A leucine sits on an exposed β-strand of a sporulation protein from Bacillaceae, offering its backbone to a partner strand and its greasy side chain to whatever folds over it. That protein is our target, and the binder is an 87-residue minibinder. All the structures and binding outcomes here are computed predictions, with nothing measured at the bench.

Target sequence: MILRKYMSILGIGSAQIDLILNKEEFSPGECVKGYFLIKGGVIEQQLKRIDCDLVAADLSAGSEGVLETANILTSKQIQADEQNRIDFVFRLPLNLTESNEERSYFFNTRLVFDEGVISKDQDFITVVKGD

Starting binder: DDVDPDREFDSVDELIAYVRARARTQDQYEAAFELIRRYANRTDEAARLIAVFYELIGRAAEFRIHAGVYPDEDGNLYFVVQSRPEQ

Co-folded model of the target and the binder:
């Protein structure tokens, strides 16, 4: 029991998160819809929140920037080996530049527990010209 | 005049007065939302806390916040706040 707790604090055998989107291409201002799939780790963990950043990466400048963040504030307890689903909705900024070879976008997701263990995920999207 | 997200309150009235009086910056609004989340599932006054949540979102309009309140599978409430990062 104590060893498993220390392993989870270090991220070993911690819960995992995946963001599942309904599509891959979105227009500026569009609401991105999907869900988080959370798989429990080796012990139960008290989920505090999910932080989901929309990140713009500019390859030519070698830079990244967080454009907006969604905080999902929850008190859900994740049981060992349990699967949980939390709906995801994120409105894209109106002023996004289209994706191209030098500019990409992704969601960077952090899973925050009471014990301080964080599980991360990245999910790429393509921004296309809006109507 | 910070907002302490771990502060305990004797009543929902005291919590509401506290967050209304103190939340001004983005960090203070975020702390206020954490307080509201914590109490919304512990009281029979959740409707009042949801109303204050949306009141604070309206006051924080300059941060271009999108917000919502949703039930999870067990009927507990979770709160979503989408905003720009602080400059």
């Amino acid at each position: 029991m104590i060893l498993r707790k220390y392993m989870s604090i270090l991220g070993i055998g911690s819960a995992q998160i995946d963001l599942i989107l309904n599509k891959e291409e979105f227009s500026p201002g569009e609401c991105v819809k999907g869900y988080f799939l959370i798989k429990g780790g080796v012990i139960e963990q008290q989920l505090k929140r999910i932080d989901c950043d929309l990140v713009a990466a500019d390859l030519s400048a070698g830079s990244e920037g967080v454009l907006e963040t969604a905080n999902i504030l929850t008190s859900k307890q994740i049981q060992a080996d349990e699967q949980n689903r939390i709906d995801f909705v994120f409105r894209l900024p109106l002023n996004l530049t289209e994706s191209n070879e030098e500019r990409s976008y992704f969601f960077n997701t952090r899973l925050v527990f009471d014990e301080g263990v964080i599980s991360k995920d990245q999910d790429f999207i393509t921004v296309v010209k809006g109507d | 005049d910070d907002v302490d997200p771990d502060r305990e309150f004797d009543s929902v009235d005291e919590l509401i007065a506290y967050v209304r009086a103190r939340a001004r910056t983005q960090d203070q609004y975020e702390a206020a939302f954490e307080l509201i989340r914590r109490y919304a599932n512990r009281t029979d006054e959740a409707a009042r806390l949801i109303a204050v949540f949306y009141e604070l979102i309206g006051r924080a309009a300059e941060f271009r916040i999108h917000a919502g309140v949703y039930p999870d599978e067990d009927g507990n409430l979770y709160f979503v706040v989408q905003s720009r990062p602080e400059q």

The leucine is target L73. In the starting model, the binder's second strand runs alongside it, with binder F79, V81 and S83 making backbone hydrogen bonds to target L73, N71 and T69. The binder's second helix lies against the same leucine. Each trial makes a mutation in the parent sequence, meaning the best design so far.

## Trial 1: Q82R

Binder Q82, on the second strand, hydrogen bonds to target E68 and the backbone of target R91, and rests against target A70 and F90. It seems from the prediction that Q82R, placed in the parent sequence, is unfavorable to binding. The variant has no reliable docked position. Arginine could in principle pair with E68, but it may be too long for this spot.

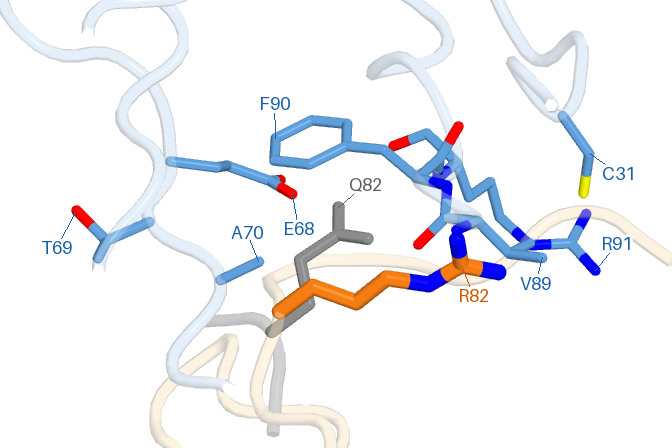
Q82R laid onto the earlier design's pose, with the old side chain gray, the new one orange and target residues, including E68, F90 and R91, blue. These views use one predicted model apiece and draw its polar contacts as dashes; the text goes by what most predictions agree on, which may be fewer bonds.

## Trial 2: V81S

Binder V81 pairs backbone to backbone with target N71, and V81S makes its side chain small and polar. Seemingly, the variant's predicted affinity is lower than that of the parent sequence. No convincing complex forms in the model. Serine has the same backbone groups, so the loss may reflect valine's stronger preference for strands or its nonpolar bulk.

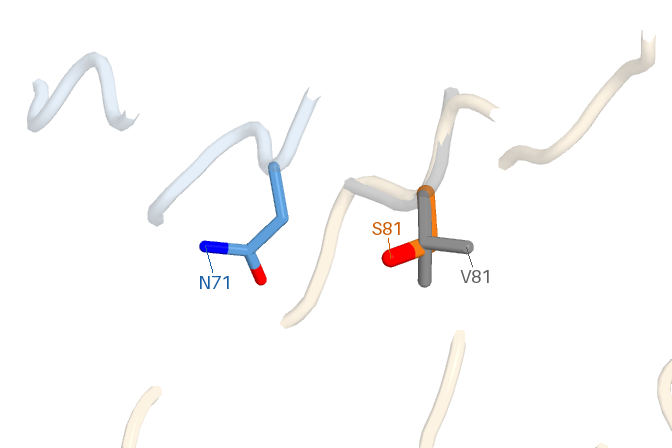
V81S beside target N71.

## Trial 3: F79M

Binder F79 meets target L73 through both backbone hydrogen bonding and side-chain packing. F79M swaps its ring for a flexible chain. Probably, this leaves the modelled binder holding the target just as tightly. Methionine keeps both interactions, and binder R37 gains a hydrogen bond to target S75. An aromatic ring appears optional, though the parent sequence keeps F79.

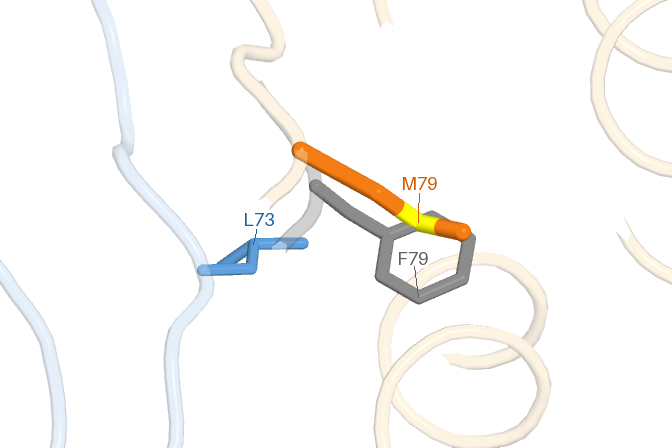
F79M beside target L73.

## Trial 4: Q82N

Q82N shortens by one carbon the binder side chain that links target E68 and R91. If it were made, the prediction is that binding would probably be compromised. The binder's placement becomes uncertain. With arginine also faring poorly, the site likely needs an amide held at glutamine's reach.

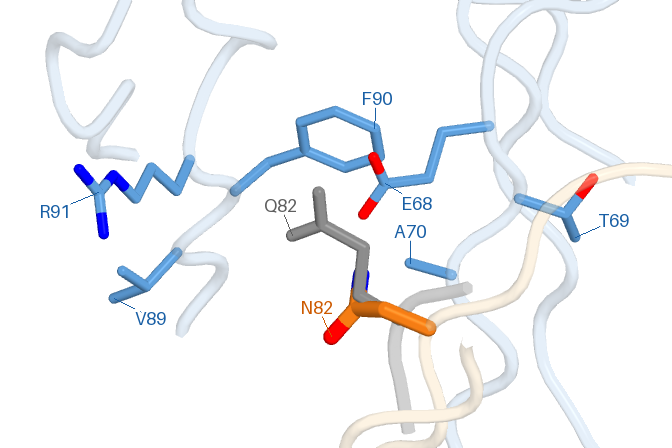
Q82N among target residues including E68, A70, F90 and R91.

## Trial 5: F79Y

F79Y adds a hydroxyl to the binder ring lying against target L73. The variant's predicted grip on the target loosens, and there is no dependable complex to inspect. Since methionine is tolerated, a reasonable guess is that the hydroxyl brings unwelcome polarity or length to a snug, nonpolar space.

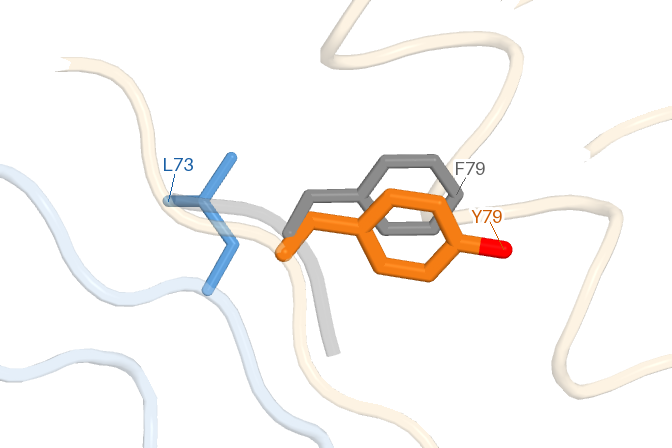
F79Y beside target L73.

## Trial 6: D72S

Binder D72, on the first strand, only grazes target K76, and D72S removes its charge. Versus the parent sequence, D72S is predicted to bind worse. The model cannot place it with confidence. Opposite charges attract even without close contact, which may make the aspartate more useful than it looks.

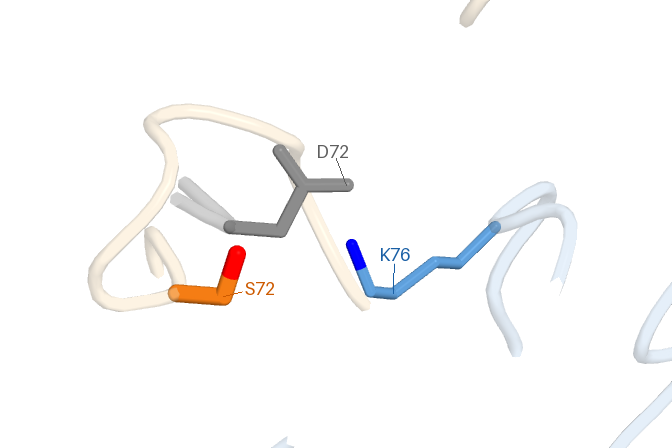
D72S near target K76.

## Trial 7: V81A

V81A trims the binder residue paired with target N71 to a methyl side chain. It seems that this mutation is unfavorable to computed binding, and no clear binding mode emerges. Alanine is nonpolar, so serine's polarity cannot be the whole story at this position. Both replacements lack valine's β-branching, which probably helps hold the strand extended.

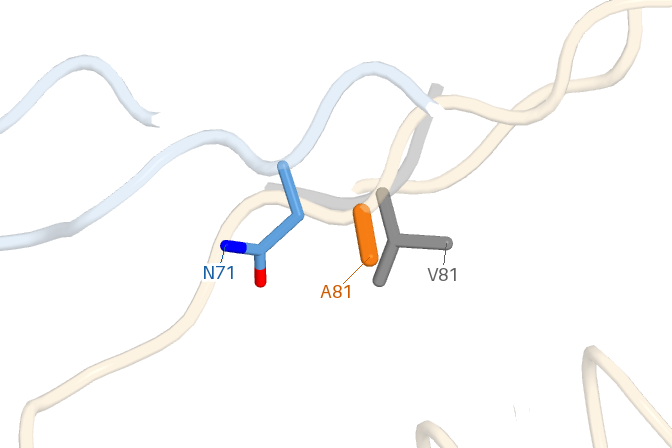
V81A beside target N71.

## Trial 8: R84L

Binder R84, in the loop after the second strand, leans on target E68. Seemingly, the R84L variant's modelled affinity is lower than the parent sequence's. Its contacts are too uncertain to read, but leucine plausibly gives up a helpful positive charge beside that glutamate.

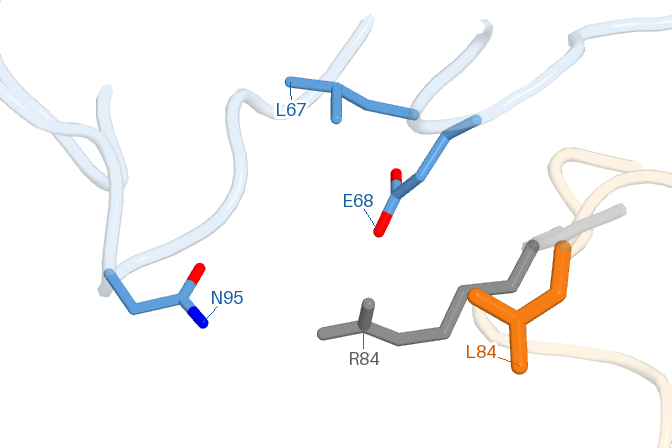
R84L with target L67, E68 and N95.

## Trial 9: N41E

Binder N41, on the second helix, brushes target S75. N41E makes it longer and acidic. Probably, the mutation leaves predicted binding just as tight. The glutamate hydrogen bonds to S75, while binder R37 loses its packing against target T74. These changes may offset each other, and the mutation is not kept.

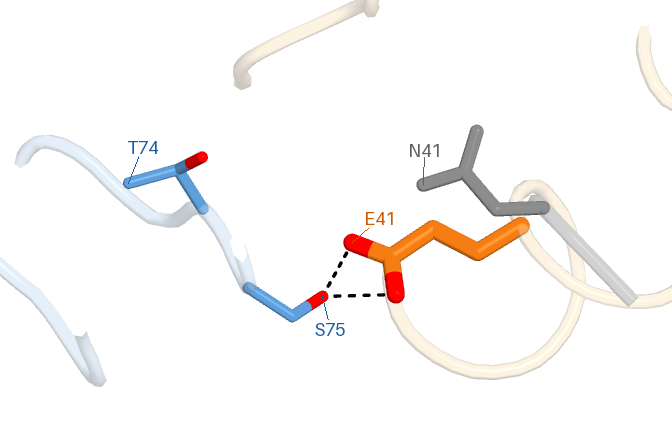
N41E near target T74 and S75.

## Trial 10: S83V

Binder S83 pairs its backbone with target T69 at the end of the second strand. If S83V were made, binding would be expected to suffer. The model settles on no trustworthy arrangement. Valine usually suits strands, but where this one gives way to a loop, a small polar residue may fit better.

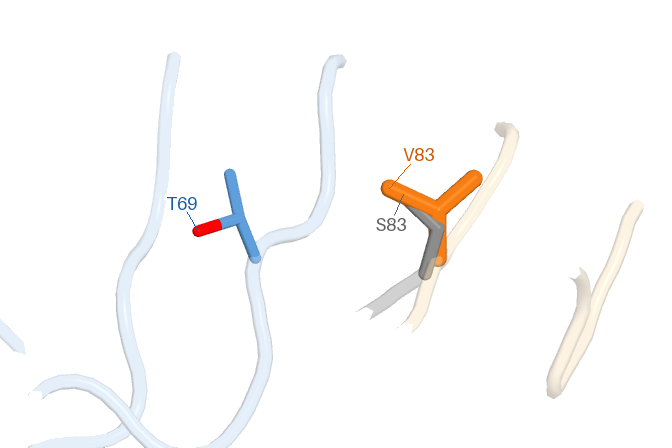
S83V beside target T69.

## Trial 11: H66W

Binder H66, on the first strand, rests against target R91, and H66W enlarges its ring system. The variant's grip loosens in the prediction, leaving its position on the target unresolved. Tryptophan often stacks well on arginine, but there may be too little room for it here.

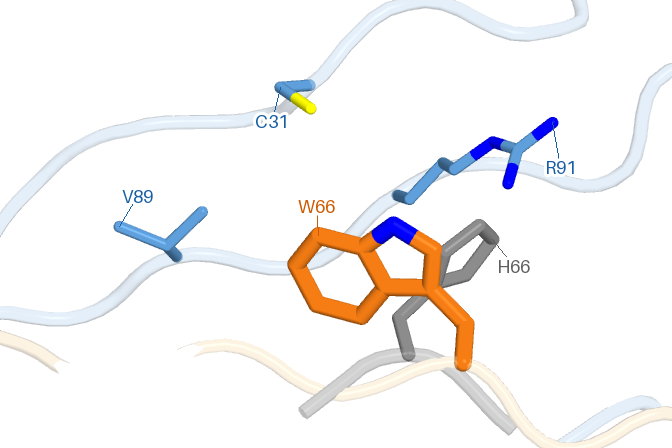
H66W with target C31, V89 and R91.

## Trial 12: A67F

Next along the binder's first strand, A67 has no consistent contact with the target. Versus the parent sequence, A67F binds worse in the model, which offers no reliable complex. Interface contacts do not explain this result, although a large ring might disturb the binder's own packing.

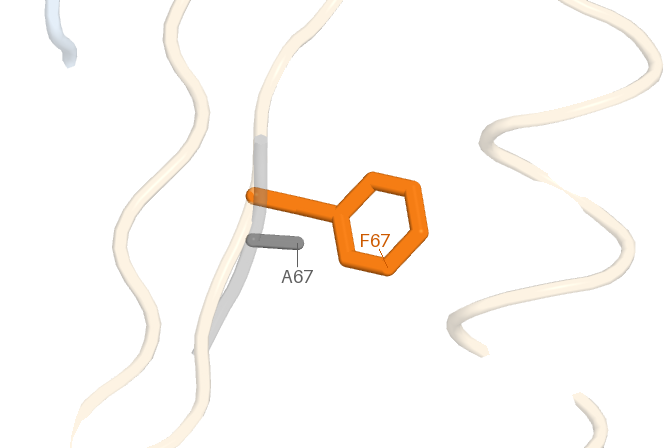
A67F, with no target residue close enough to draw.

## Trial 13: F33L

Binder F33, on the second helix, just reaches target L73. F33L keeps it hydrophobic but makes it smaller. It seems that this is unfavorable to predicted binding, and the docking becomes doubtful. So light a contact hardly accounts for the loss. Perhaps the ring also braces the helix against the binder's strands.

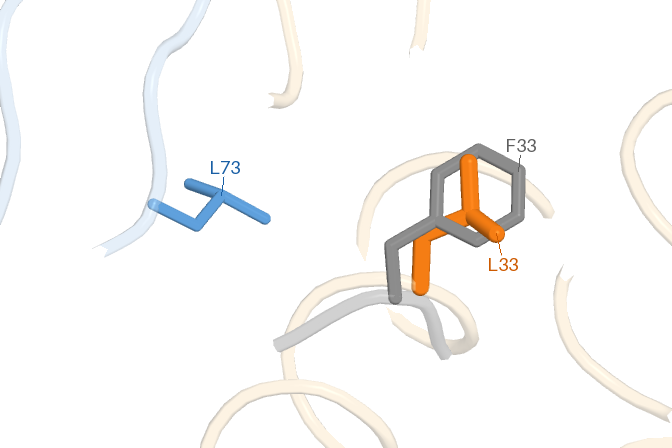
F33L laid onto the earlier design's pose, near target L73.

## Trial 14: R37A

One helical turn along, binder R37 lies against target L73 and T74. R37A cuts this long, charged side chain back to a methyl group. Seemingly, the variant's predicted affinity is far higher than that of the parent sequence.

Alanine still touches L73, and the backbone of binder L77 gains a hydrogen bond to target T74. Some packing disappears: binder Y78 against target T74, binder V80 against target I72, and binder Q82 against target A70. A likely reading is that arginine crowds the leucine, and removing it lets the backbone bonding extend further, outweighing the lost packing. R37A joins the parent sequence.

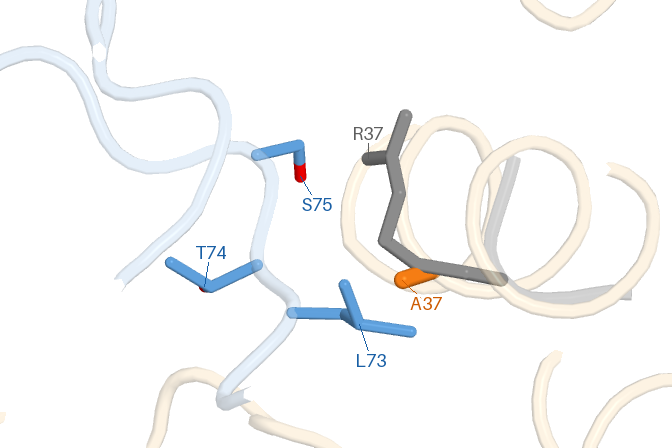
R37A with target L73, T74 and S75.

## Trial 15: E34Y

In the updated parent sequence, binder E34 on the second helix forms a salt bridge with target R49 and touches target L73. Probably, E34Y leaves the binder attached just as tightly in the model. Tyrosine settles against target K48 instead, apparently an even trade. E34 stays.

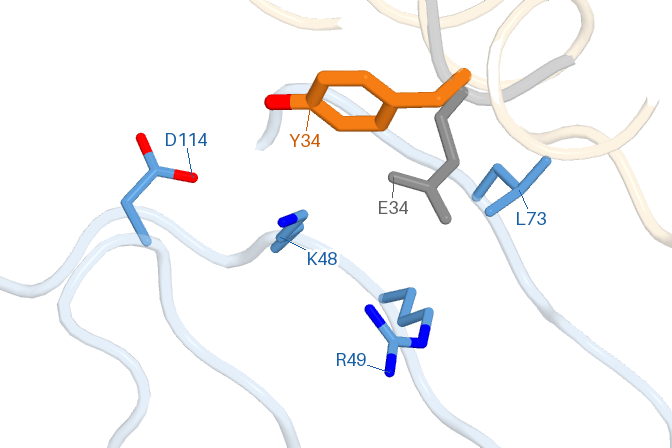
E34Y with target K48, R49, L73 and D114.

## Trial 16: F79W

With A37 in place, binder F79 engages target L73 through its backbone. F79W gives it a larger ring system. If this mutation were made, modelled binding would probably be compromised.

Tryptophan keeps the backbone bond and adds packing against L73, while binder H66 and Q82 gain contact with target R91 and A70, respectively. However, the bond from binder L77 to target T74 is lost. Like tyrosine, tryptophan may be too big here, and extra packing does not appear to repay that loss.

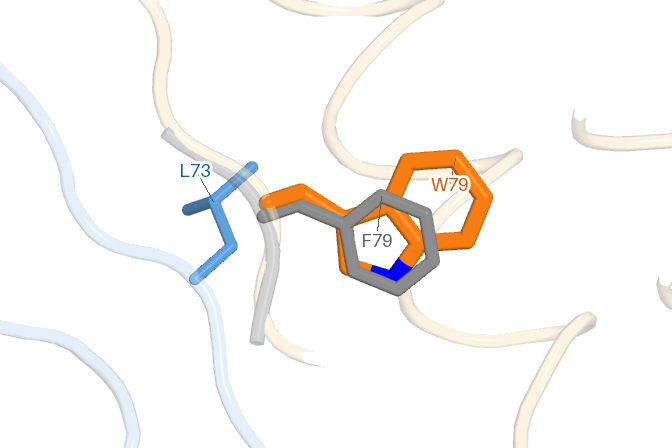
F79W beside target L73.

## Trial 17: E30L

Binder E30, on the second helix, makes glancing contact with target N71. E30L replaces its charge with a hydrophobic side chain. The variant's predicted grip on the target tightens.

Leucine itself only skims target N71 and L73, but binder V81 now packs against N71, and binder N76 hydrogen bonds to target T74. The benefit may be indirect, with a nonpolar neighbor letting the paired strands sit together more comfortably. E30L is carried forward alongside R37A.

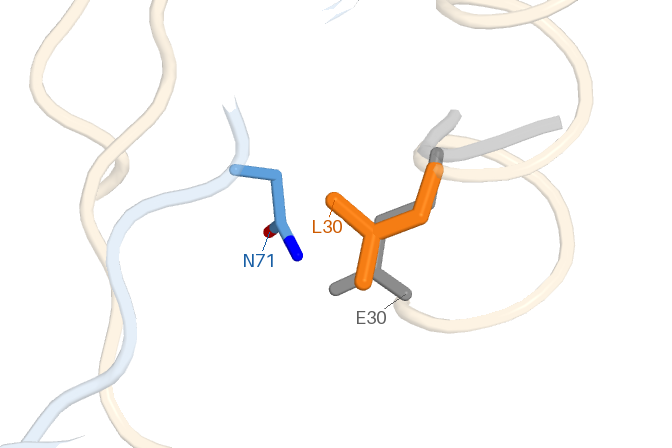
E30L near target N71.

## Trial 18: D72I

Binder D72 now forms a salt bridge with target K76, and D72I substitutes a branched hydrocarbon. Versus the parent sequence, it is predicted to bind worse. Isoleucine finds no lasting target contact, and the bond from binder N76 to target T74 goes too. Together with D72S, this suggests that the negative charge matters, and D72 stays.

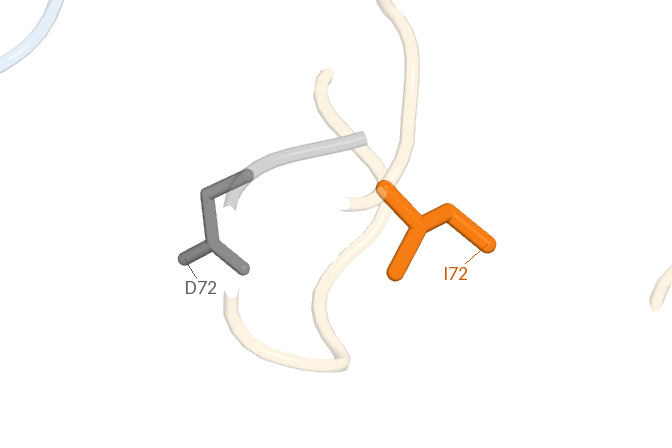
D72I with the old binder laid onto the new pose and no target residue close enough to draw.

## Trial 19: V19I

Binder V19 sits on the first helix, with no regular target contact. It seems that V19I, placed in the parent sequence, is inconsequential for predicted binding. Isoleucine also stays clear of the target, although binder A37 and V80 pick up packing against target T74 and I72, respectively. The fold presumably absorbs the extra carbon, and the mutation is not kept.

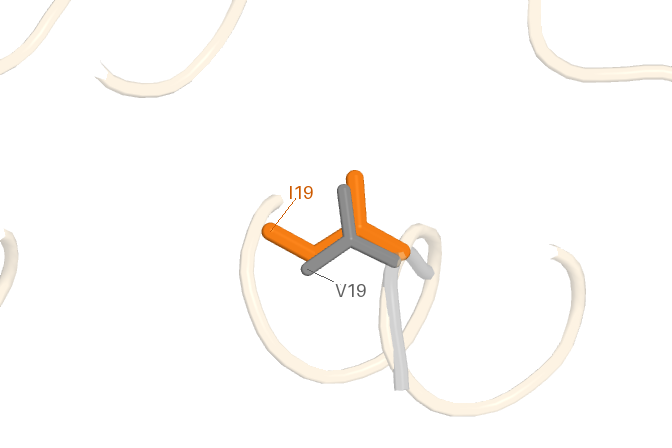
V19I, with no target residue close enough to draw.

## What this target wants

The best design in the series is E30L/R37A, which is predicted to bind far better than the start and has a confidently modelled interface.

Final binder: DDVDPDREFDSVDELIAYVRARARTQDQYLAAFELIARYANRTDEAARLIAVFYELIGRAAEFRIHAGVYPDEDGNLYFVVQSRPEQ

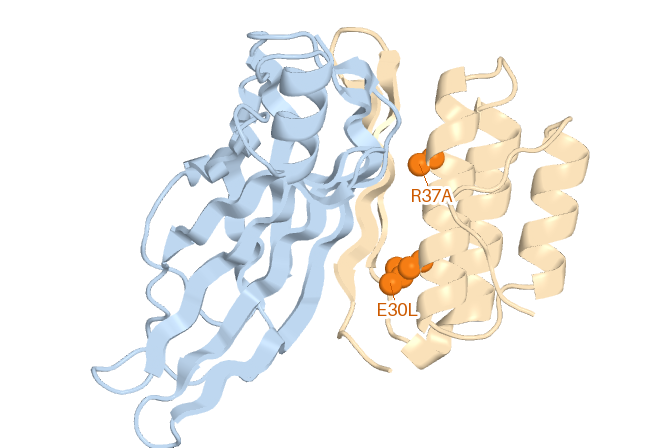
The whole final complex, with the target pale blue, the binder pale orange and the E30L/R37A side chains as orange spheres.

The predictions favor a binder that pairs with the target's exposed strand. Binder F79, V81 and S83 bond backbone to backbone with target L73, N71 and T69, and binder L77 extends the seam to target T74. Side chains matter even here: position 79 suits a moderate hydrophobe such as phenylalanine or methionine, 81 prefers branched valine to smaller residues, and 83 prefers serine to valine. Binder Y78 covers target I72 and I86, while glutamine at 82 has the reach to link target E68 and R91.

On the helix facing target L73, the models favor a small residue at binder position 37, a nonpolar one at 30 and phenylalanine at 33. Toward the ends of the seam they favor complementary charges, with binder D72 near target K76 and binder R84 near target E68. The salt bridge from binder E34 appears replaceable.

The predictions argue against removing the charges at binder positions 72 and 84, enlarging the side chains at 66, 67 or 79, and leaving a long, charged residue at 37 pressed against the target's leucine.